# Designing an antibody against a Trm112 family protein

The starting design is an antibody Fv that sits against a Trm112 family protein from a Planctomycetales bacterium, mostly along the target's loops.

Starting design: VH: EVQLVESGGGLVQPGGSLRLSCAASGFTSSNGGMHWVRQAPGKGLEWVAYINIFLGYIYYADSVKGRFTISADTSKNTAYLQMNSLRAEDTAVYYCARFAYTSESAFLAYWGQGTLVTVSS VL: DIQMTQSPSSLSASVGDRVTITCRASQSISNYLAWYQQKPGKAPKLLIYSADTLQSGVPSRFSGSRSGTDFTLTISSLQPEDFATYYCQQNFLLRLTFGQGTKVEIK

Target: MVNIADELLLRLQCPVTRQPLLNAKPHVLDRANDLINERKLTNRSGETVEDGLEHGLIDQAGLWLYAIRDGIVCLLADEAIALNHIGIQQDEAKE

The two are predicted to dock like this:
Amino acid sequence: MVNIADELLLRLQCPVTRQPLLNAKPHVLDRANDLINERKLTNRSGETVEDGLEHGLIDQAGLWLYAIRDGIVCLLADEAIALNHIGIQQDEAKE
Amino acid sequence: EVQLVESGGGLVQPGGSLRLSCAASGFTSSNGGMHWVRQAPGKGLEWVAYINIFLGYIYYADSVKGRFTISADTSKNTAYLQMNSLRAEDTAVYYCARFAYTSESAFLAYWGQGTLVTVSS
Amino acid sequence: DIQMTQSPSSLSASVGDRVTITCRASQSISNYLAWYQQKPGKAPKLLIYSADTLQSGVPSRFSGSRSGTDFTLTISSLQPEDFATYYCQQNFLLRLTFGQGTKVEIK
């Protein structure tokens, strides 16, 4: 797998949190792809994610995952995958 | 109900080592990000290290990189800070702190009481 | 790294005074700014997150505001329990940074 260079990441922002992005680690992608293969993963818009992730980007806060497919980064809020949905549980703060 | 408790501080000579522990209880998840923050006597707060074991991210302040190692044991809900090659300027109270999250941010809402590390001949 | 420049370093005030503390970020950090109160021998206590959102249990005399990269903590009417040191902190990056602190002392 080819990670996005750190210098390029500095120019990207999470469309939900507006923070810089990090490369997702392989085990996170593996979990996401397992759920995709079972057609059990939905994005922020509620749509079923149908295609596997070759790579991915995660926001600094660790809330959202964005797919990279065929070398193309899709940074759309509606297509973000909640990390809670991959089995990553986080303590919630009251808003 | 939510609690972070640091332990492992003490007096050590320059060049020595210590391992700090941060035991967490009352949290609904063990996957949240954990930070170490230190404060030298009479000085301000300085961030030291971050770990998120599930996501696989570890970061260090430049002042400790190569000397300190952060780790976590999720089965014990405990984070650790292994401090090697200690220097006088590492003398501080060491706090562990944990993120709380909203849908759009993370911030340090939970802090332990701190543990004192003194590096002195 | 993002530098947080906090001012003043200290101030003296009387109970009932309006107190204002400022913090400037060296780059845009959006609203990813928190304020902490710390009393001697105690851990920092979160007062405000997201620049202007009051943490649960924090008195309403505390408020935060943002104008660009400038952030302000205001205590509308200082109480005896508010004499403490205050820190701003950016959480835009995981490599967190703090302001140097502002000590609020009794006049």

Residues are numbered sequentially along each chain, without an antibody numbering scheme. On the heavy-chain side, CDR-H1 meets target I88, Q89 and D91, CDR-H2 covers a patch including target L22, H27 and G62, and CDR-H3 reaches target L63, W64 and the stretch around D91. The light-chain loops hold target T17, Q19, P20 and Q60.

All structures and outcomes here are computed, and real binding may differ. Each mutant is compared with the parent, the best design so far. Replacements come in pairs, so their individual roles can only be inferred.

## The heavy-chain loops and the contact with target Q19 and P20

Does heavy-chain Y101->H / light-chain F92->L leave affinity intact?

Prediction: No, affinity is expected to drop sharply. In the parent, heavy-chain Y101 rests against target L63 and Q90, and light-chain F92 against target Q19 and P20. Both replacements are smaller and may cover these surfaces less well, but the mutant cannot be placed reliably on the target.

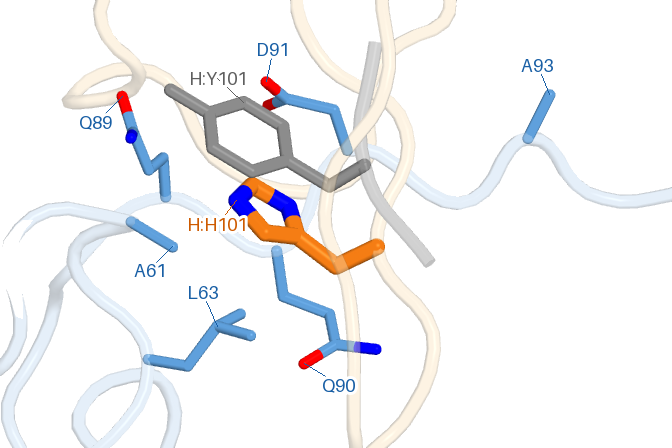
Heavy-chain Y101->H near target L63, Q90 and A93, with the old side chain gray, the new one orange and target residues blue. Dashes in these pictures mark polar contacts in a single prediction; only those that persist from model to model count as bonds in the text.

Is heavy-chain F27->W / light-chain L93->V expected to keep, gain or lose binding?

Prediction: It is likely to lose much of its binding. Heavy-chain F27 originally touches target D91, and light-chain L93 touches target P20. Tryptophan might crowd its site and the shorter valine might fall short, though no dependable bound structure emerges to show either.

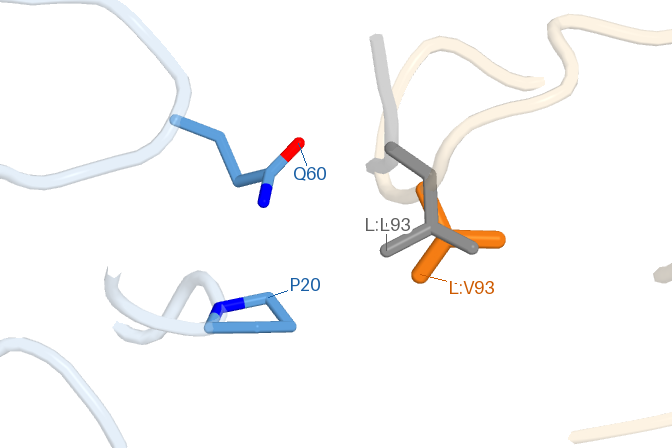
Light-chain L93->V, overlaid on the parent's pose, near target P20 and Q60.

Does heavy-chain Y57->F / light-chain L93->R sacrifice binding strength?

Prediction: Yes, a great deal of predicted strength is sacrificed. Heavy-chain Y57 lies against target L22 and K25 and hydrogen-bonds to the N23 backbone, using a hydroxyl that phenylalanine lacks. Arginine brings a charge to the nonpolar contact with target P20. Either could hurt, and the mutant's placement is uncertain.

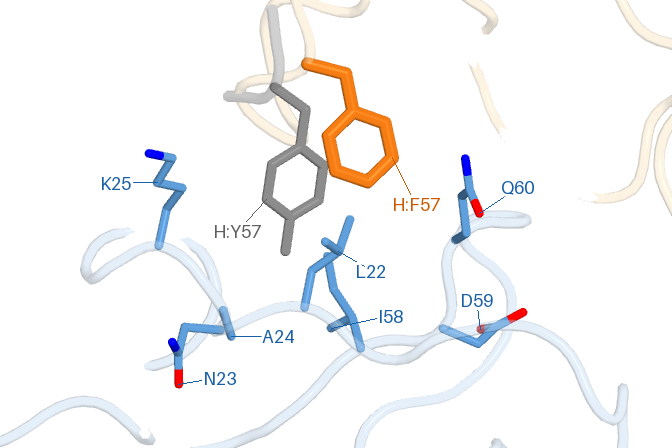
Heavy-chain Y57->F near target L22, N23 and K25.

How does heavy-chain L55->T / light-chain F92->L look for binding?

Prediction: Very poor; modelled binding deteriorates greatly. Heavy-chain L55 nestles against target G62 and L83, and threonine offers less hydrophobic surface there. The light-chain ring over target Q19 and P20 also goes. Lost packing is a plausible cause, although the new contacts are unresolved.

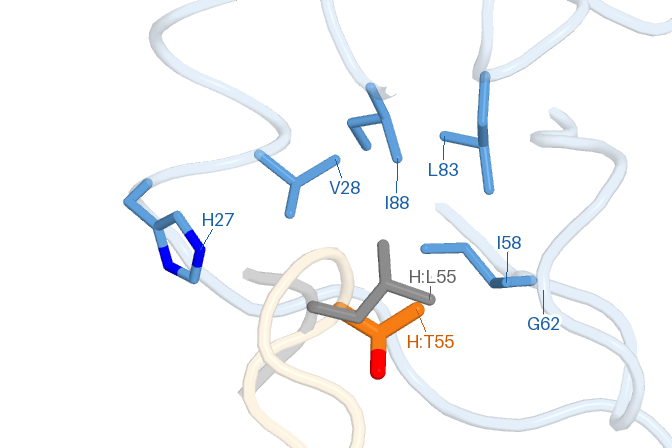
Heavy-chain L55->T, overlaid on the parent's pose, near target G62, L83 and I88.

## Around target Q60, G62 and D91

What does heavy-chain T28->K / heavy-chain L55->Y do to binding?

Prediction: It impairs computed binding. Heavy-chain K28 trades threonine's hydrogen bonds to target D91 for a salt bridge with E92. Heavy-chain Y55 keeps leucine's contacts, adds target I58 and I88, and hydrogen-bonds to the G62 backbone. Meanwhile, heavy-chain Y57 loses touch with target K25. The losses may outweigh these additions.

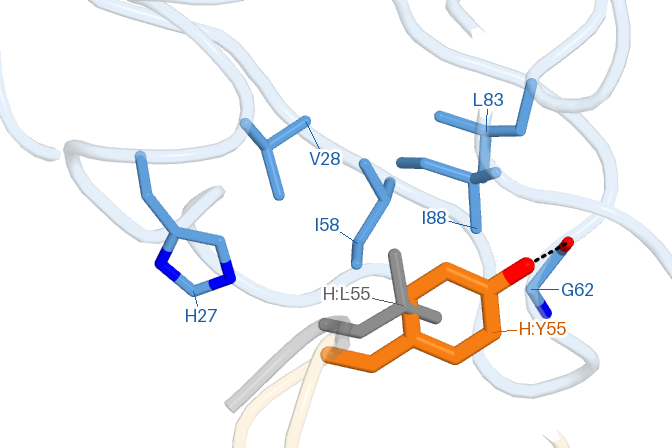
Heavy-chain L55->Y near target I58, G62, L83 and I88.

Does affinity stay intact with heavy-chain S29->N / light-chain F92->D?

Prediction: No, predicted affinity falls steeply. Heavy-chain S29 hydrogen-bonds to the backbone of target Q89, at a spacing that may not suit the longer asparagine. Aspartate puts a charge where a ring covers target Q19 and P20, which could be costly to bury. No trustworthy arrangement of the complex is found.

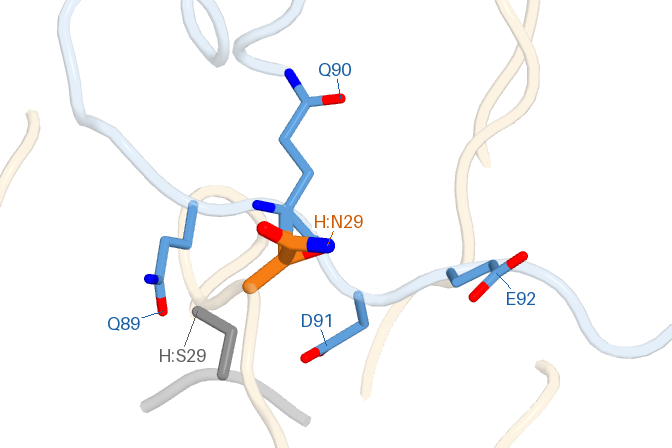
Heavy-chain S29->N near target Q89, Q90 and D91.

Should we expect heavy-chain Y101->R / light-chain L94->E to keep, gain or lose binding?

Prediction: A large loss is expected. Heavy-chain Y101 against target L63 and light-chain L94 against target Q60 both give way to flexible, charged side chains. These may be poor substitutes for uncharged packing, but where they would settle is unclear.

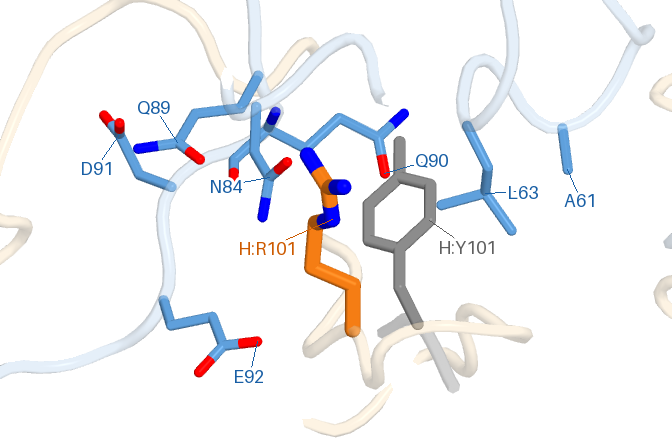
Heavy-chain Y101->R near target L63, Q90 and D91.

Does light-chain N91->T / light-chain L94->K give up binding strength?

Prediction: Yes, much of the modelled strength is lost. In the parent, light-chain N91 and L94 use their backbones to hydrogen-bond to target Q19 and Q60, respectively. Such bonds can survive a replacement, so altered loop shape or lost leucine packing may be responsible. The mutant's pose is too doubtful to tell.

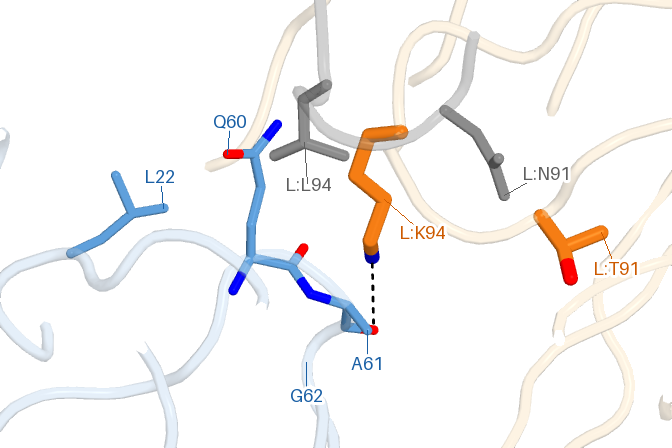
Light-chain N91->T / light-chain L94->K with target L22, Q60, A61 and G62.

## CDR-H2, CDR-L3 and the surrounding loops

How does heavy-chain Y57->W / light-chain F92->Y look for binding?

Prediction: Promising; computed binding improves. Heavy-chain W57 keeps target L22 and exchanges N23 and K25 for I58, Q60 and G62, a patch that seems to suit its broader ring. Light-chain Y92 retains the contacts with target Q19 and P20, while its hydroxyl adds a hydrogen bond to Q13. Either or both may contribute.

This mutant becomes the parent. In it, heavy-chain L55 leans on target I88, and light-chain L93 reaches target Q60 as well as P20.

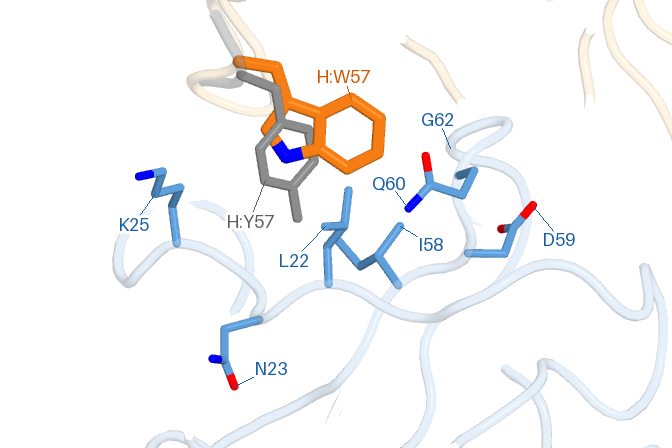
Heavy-chain Y57->W near target L22, I58, Q60 and G62.

What is the effect of heavy-chain N31->K / light-chain L93->Y on binding?

Prediction: It is expected to impair binding. Heavy-chain K31 preserves asparagine's hydrogen bond to the target G87 backbone and adds contacts with I88, Q89 and D91. However, light-chain Y93 keeps target P20 but loses Q60. Nearby contacts also rearrange: heavy-chain T28 and Y101 lose hydrogen bonds to target D91, while Y101 gains one to target Q90. The contacts alone do not single out a cause.

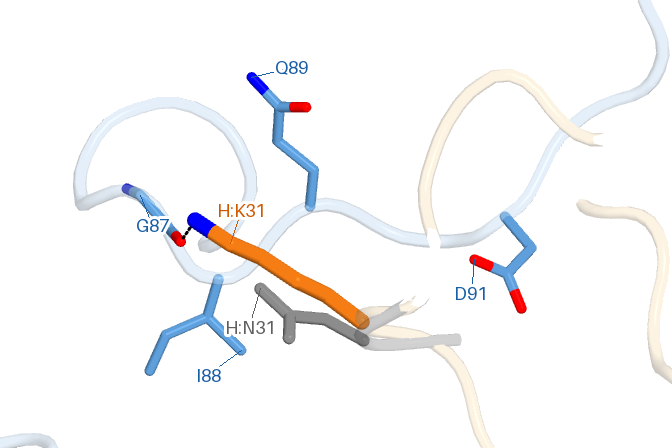
Heavy-chain N31->K near target G87, I88, Q89 and D91.

Does heavy-chain L55->I / heavy-chain Y101->P leave affinity intact?

Prediction: No, modelled affinity drops severely. Heavy-chain Y101 pairs its backbone with those of target D91 and A93. Proline lacks a backbone NH, constrains the loop and removes the aromatic contact with target L63. Isoleucine's different branching may also fit target I88 less well. The mutant finds no convincing binding position.

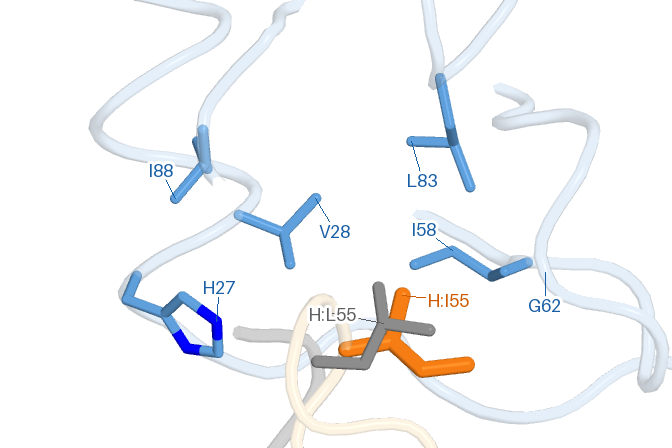
Heavy-chain L55->I near target I58, L83 and I88.

Is heavy-chain F27->L / light-chain Y32->F likely to keep, gain or lose binding?

Prediction: It is expected to keep about the same binding. Heavy-chain L27 loses phenylalanine's contact with target D91 and finds no steady partner, while neighbouring contacts are both gained and lost. Light-chain F32 still covers target T17 and Q19 but cannot hydrogen-bond to the T17 backbone. That bond and the heavy-chain F27 ring appear dispensable here. The parent is retained.

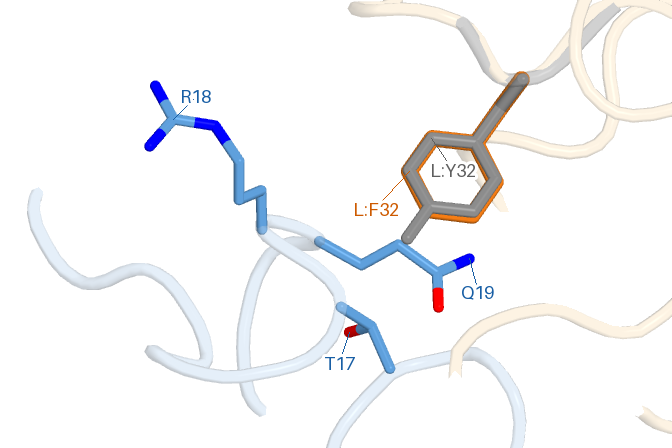
Light-chain Y32->F near target T17, R18 and Q19.

Does heavy-chain L55->A / light-chain Y92->L sacrifice binding strength?

Prediction: Yes, predicted strength falls far below the parent's. Alanine removes most of the side chain touching target I88. Leucine has neither the hydroxyl for target Q13 nor the ring for Q19 and P20. Both may weaken the fit, though the bound geometry remains unsettled.

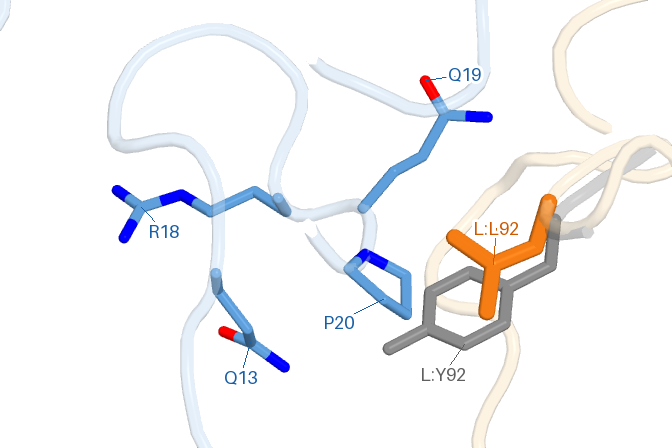
Light-chain Y92->L, overlaid on the parent's pose, near target Q13, Q19 and P20.

## CDR-H3 and the light-chain contacts

How does heavy-chain S103->V / light-chain L94->S look for binding?

Prediction: Poor; computed binding deteriorates. Heavy-chain V103 keeps the backbone hydrogen bond to target W64. Light-chain S94 adds hydrogen bonds to target Q60 but gives up leucine's packing, and heavy-chain A106 loses target A61. New polar bonds must compete with water and may not repay the lost packing.

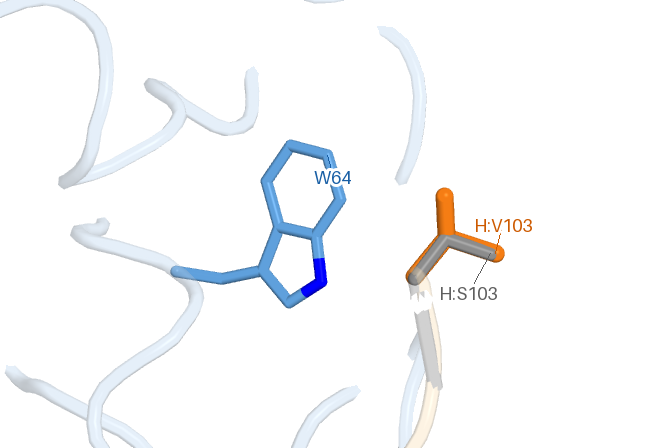
Heavy-chain S103->V beside target W64.

What does heavy-chain Y101->F / heavy-chain E104->R do to binding?

Prediction: It greatly impairs modelled binding. Heavy-chain F101 keeps target L63 but loses Q90, D91 and A93, and the salt bridge from heavy-chain R98 to target D91 disappears. Whereas heavy-chain E104 only grazes target V16, T17 and L63, arginine hydrogen-bonds to the V16 backbone. It also approaches target R44, where like charges may repel.

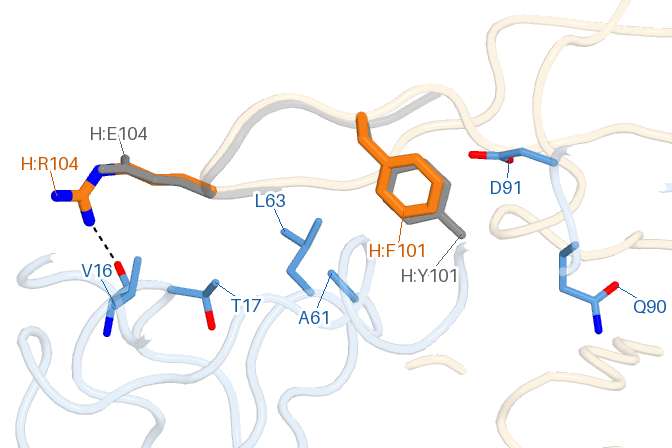
Heavy-chain Y101->F / heavy-chain E104->R near target V16, L63, Q90 and D91.

Does heavy-chain E104->T / light-chain Y32->W leave affinity unchanged?

Prediction: No, predicted affinity actually increases. Heavy-chain T104 merely brushes the target, as glutamate does. Light-chain W32 keeps tyrosine's contacts with target T17 and Q19, including the hydrogen bond, and extends to A61. Heavy-chain A106 loses target A61, and heavy-chain T28 loses a hydrogen bond to target D91. The larger ring may explain the gain, but removing glutamate's charge could also matter. Both replacements are carried forward.

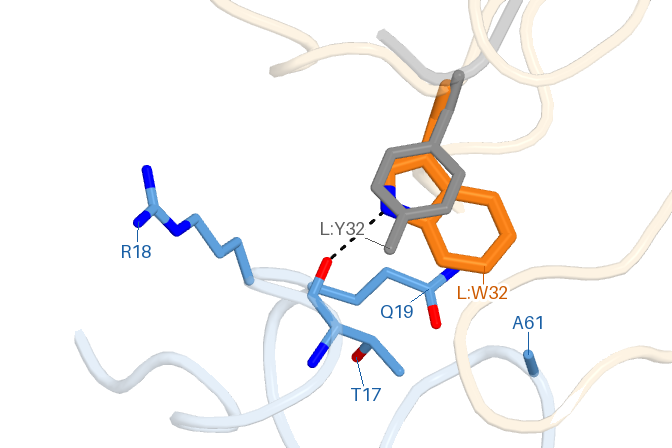
Light-chain Y32->W near target T17, Q19 and A61.

## The whole interface

The best design overall carries heavy-chain Y57->W / heavy-chain E104->T / light-chain Y32->W / light-chain F92->Y. It is predicted to bind far better than the starting design, with a confidently modelled interface.

Final design: VH: EVQLVESGGGLVQPGGSLRLSCAASGFTSSNGGMHWVRQAPGKGLEWVAYINIFLGWIYYADSVKGRFTISADTSKNTAYLQMNSLRAEDTAVYYCARFAYTSTSAFLAYWGQGTLVTVSS VL: DIQMTQSPSSLSASVGDRVTITCRASQSISNWLAWYQQKPGKAPKLLIYSADTLQSGVPSRFSGSRSGTDFTLTISSLQPEDFATYYCQQNYLLRLTFGQGTKVEIK

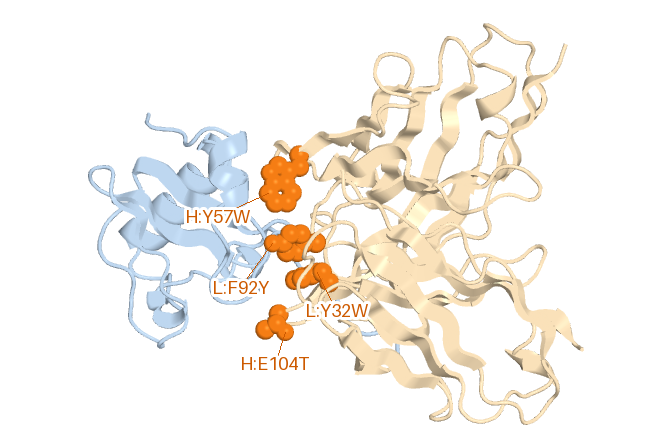
The whole final complex, with the target pale blue, the binder pale orange and side chains that differ from the start as orange spheres.

The predictions favor broad aromatic side chains that extend existing contacts: heavy-chain W57 over target L22 and I58, light-chain W32 across target T17, Q19 and A61, and light-chain Y92 on target Q19 and P20 with its hydroxyl at Q13.

They also favor keeping heavy-chain Y101 against target L63, and leucine at heavy-chain 55 and light-chain 93 and 94 for packing around target I88, P20 and Q60. Every mutant altering these positions fares worse, though always with another replacement present. Heavy-chain F54 and S103 and light-chain N91 supply backbone hydrogen bonds, so loop shape probably matters there, and heavy-chain N31 offers a polar side chain to the target G87 backbone. Contacts around target D91 vary more and are not among the final design's main ones.

The predictions argue against shrinking the packing residues or giving them a charge, placing proline at heavy-chain 101, and trading hydrophobic contact for extra hydrogen bonds. At heavy-chain 104, they lean toward a small, neutral side chain and away from a positive charge near target R44.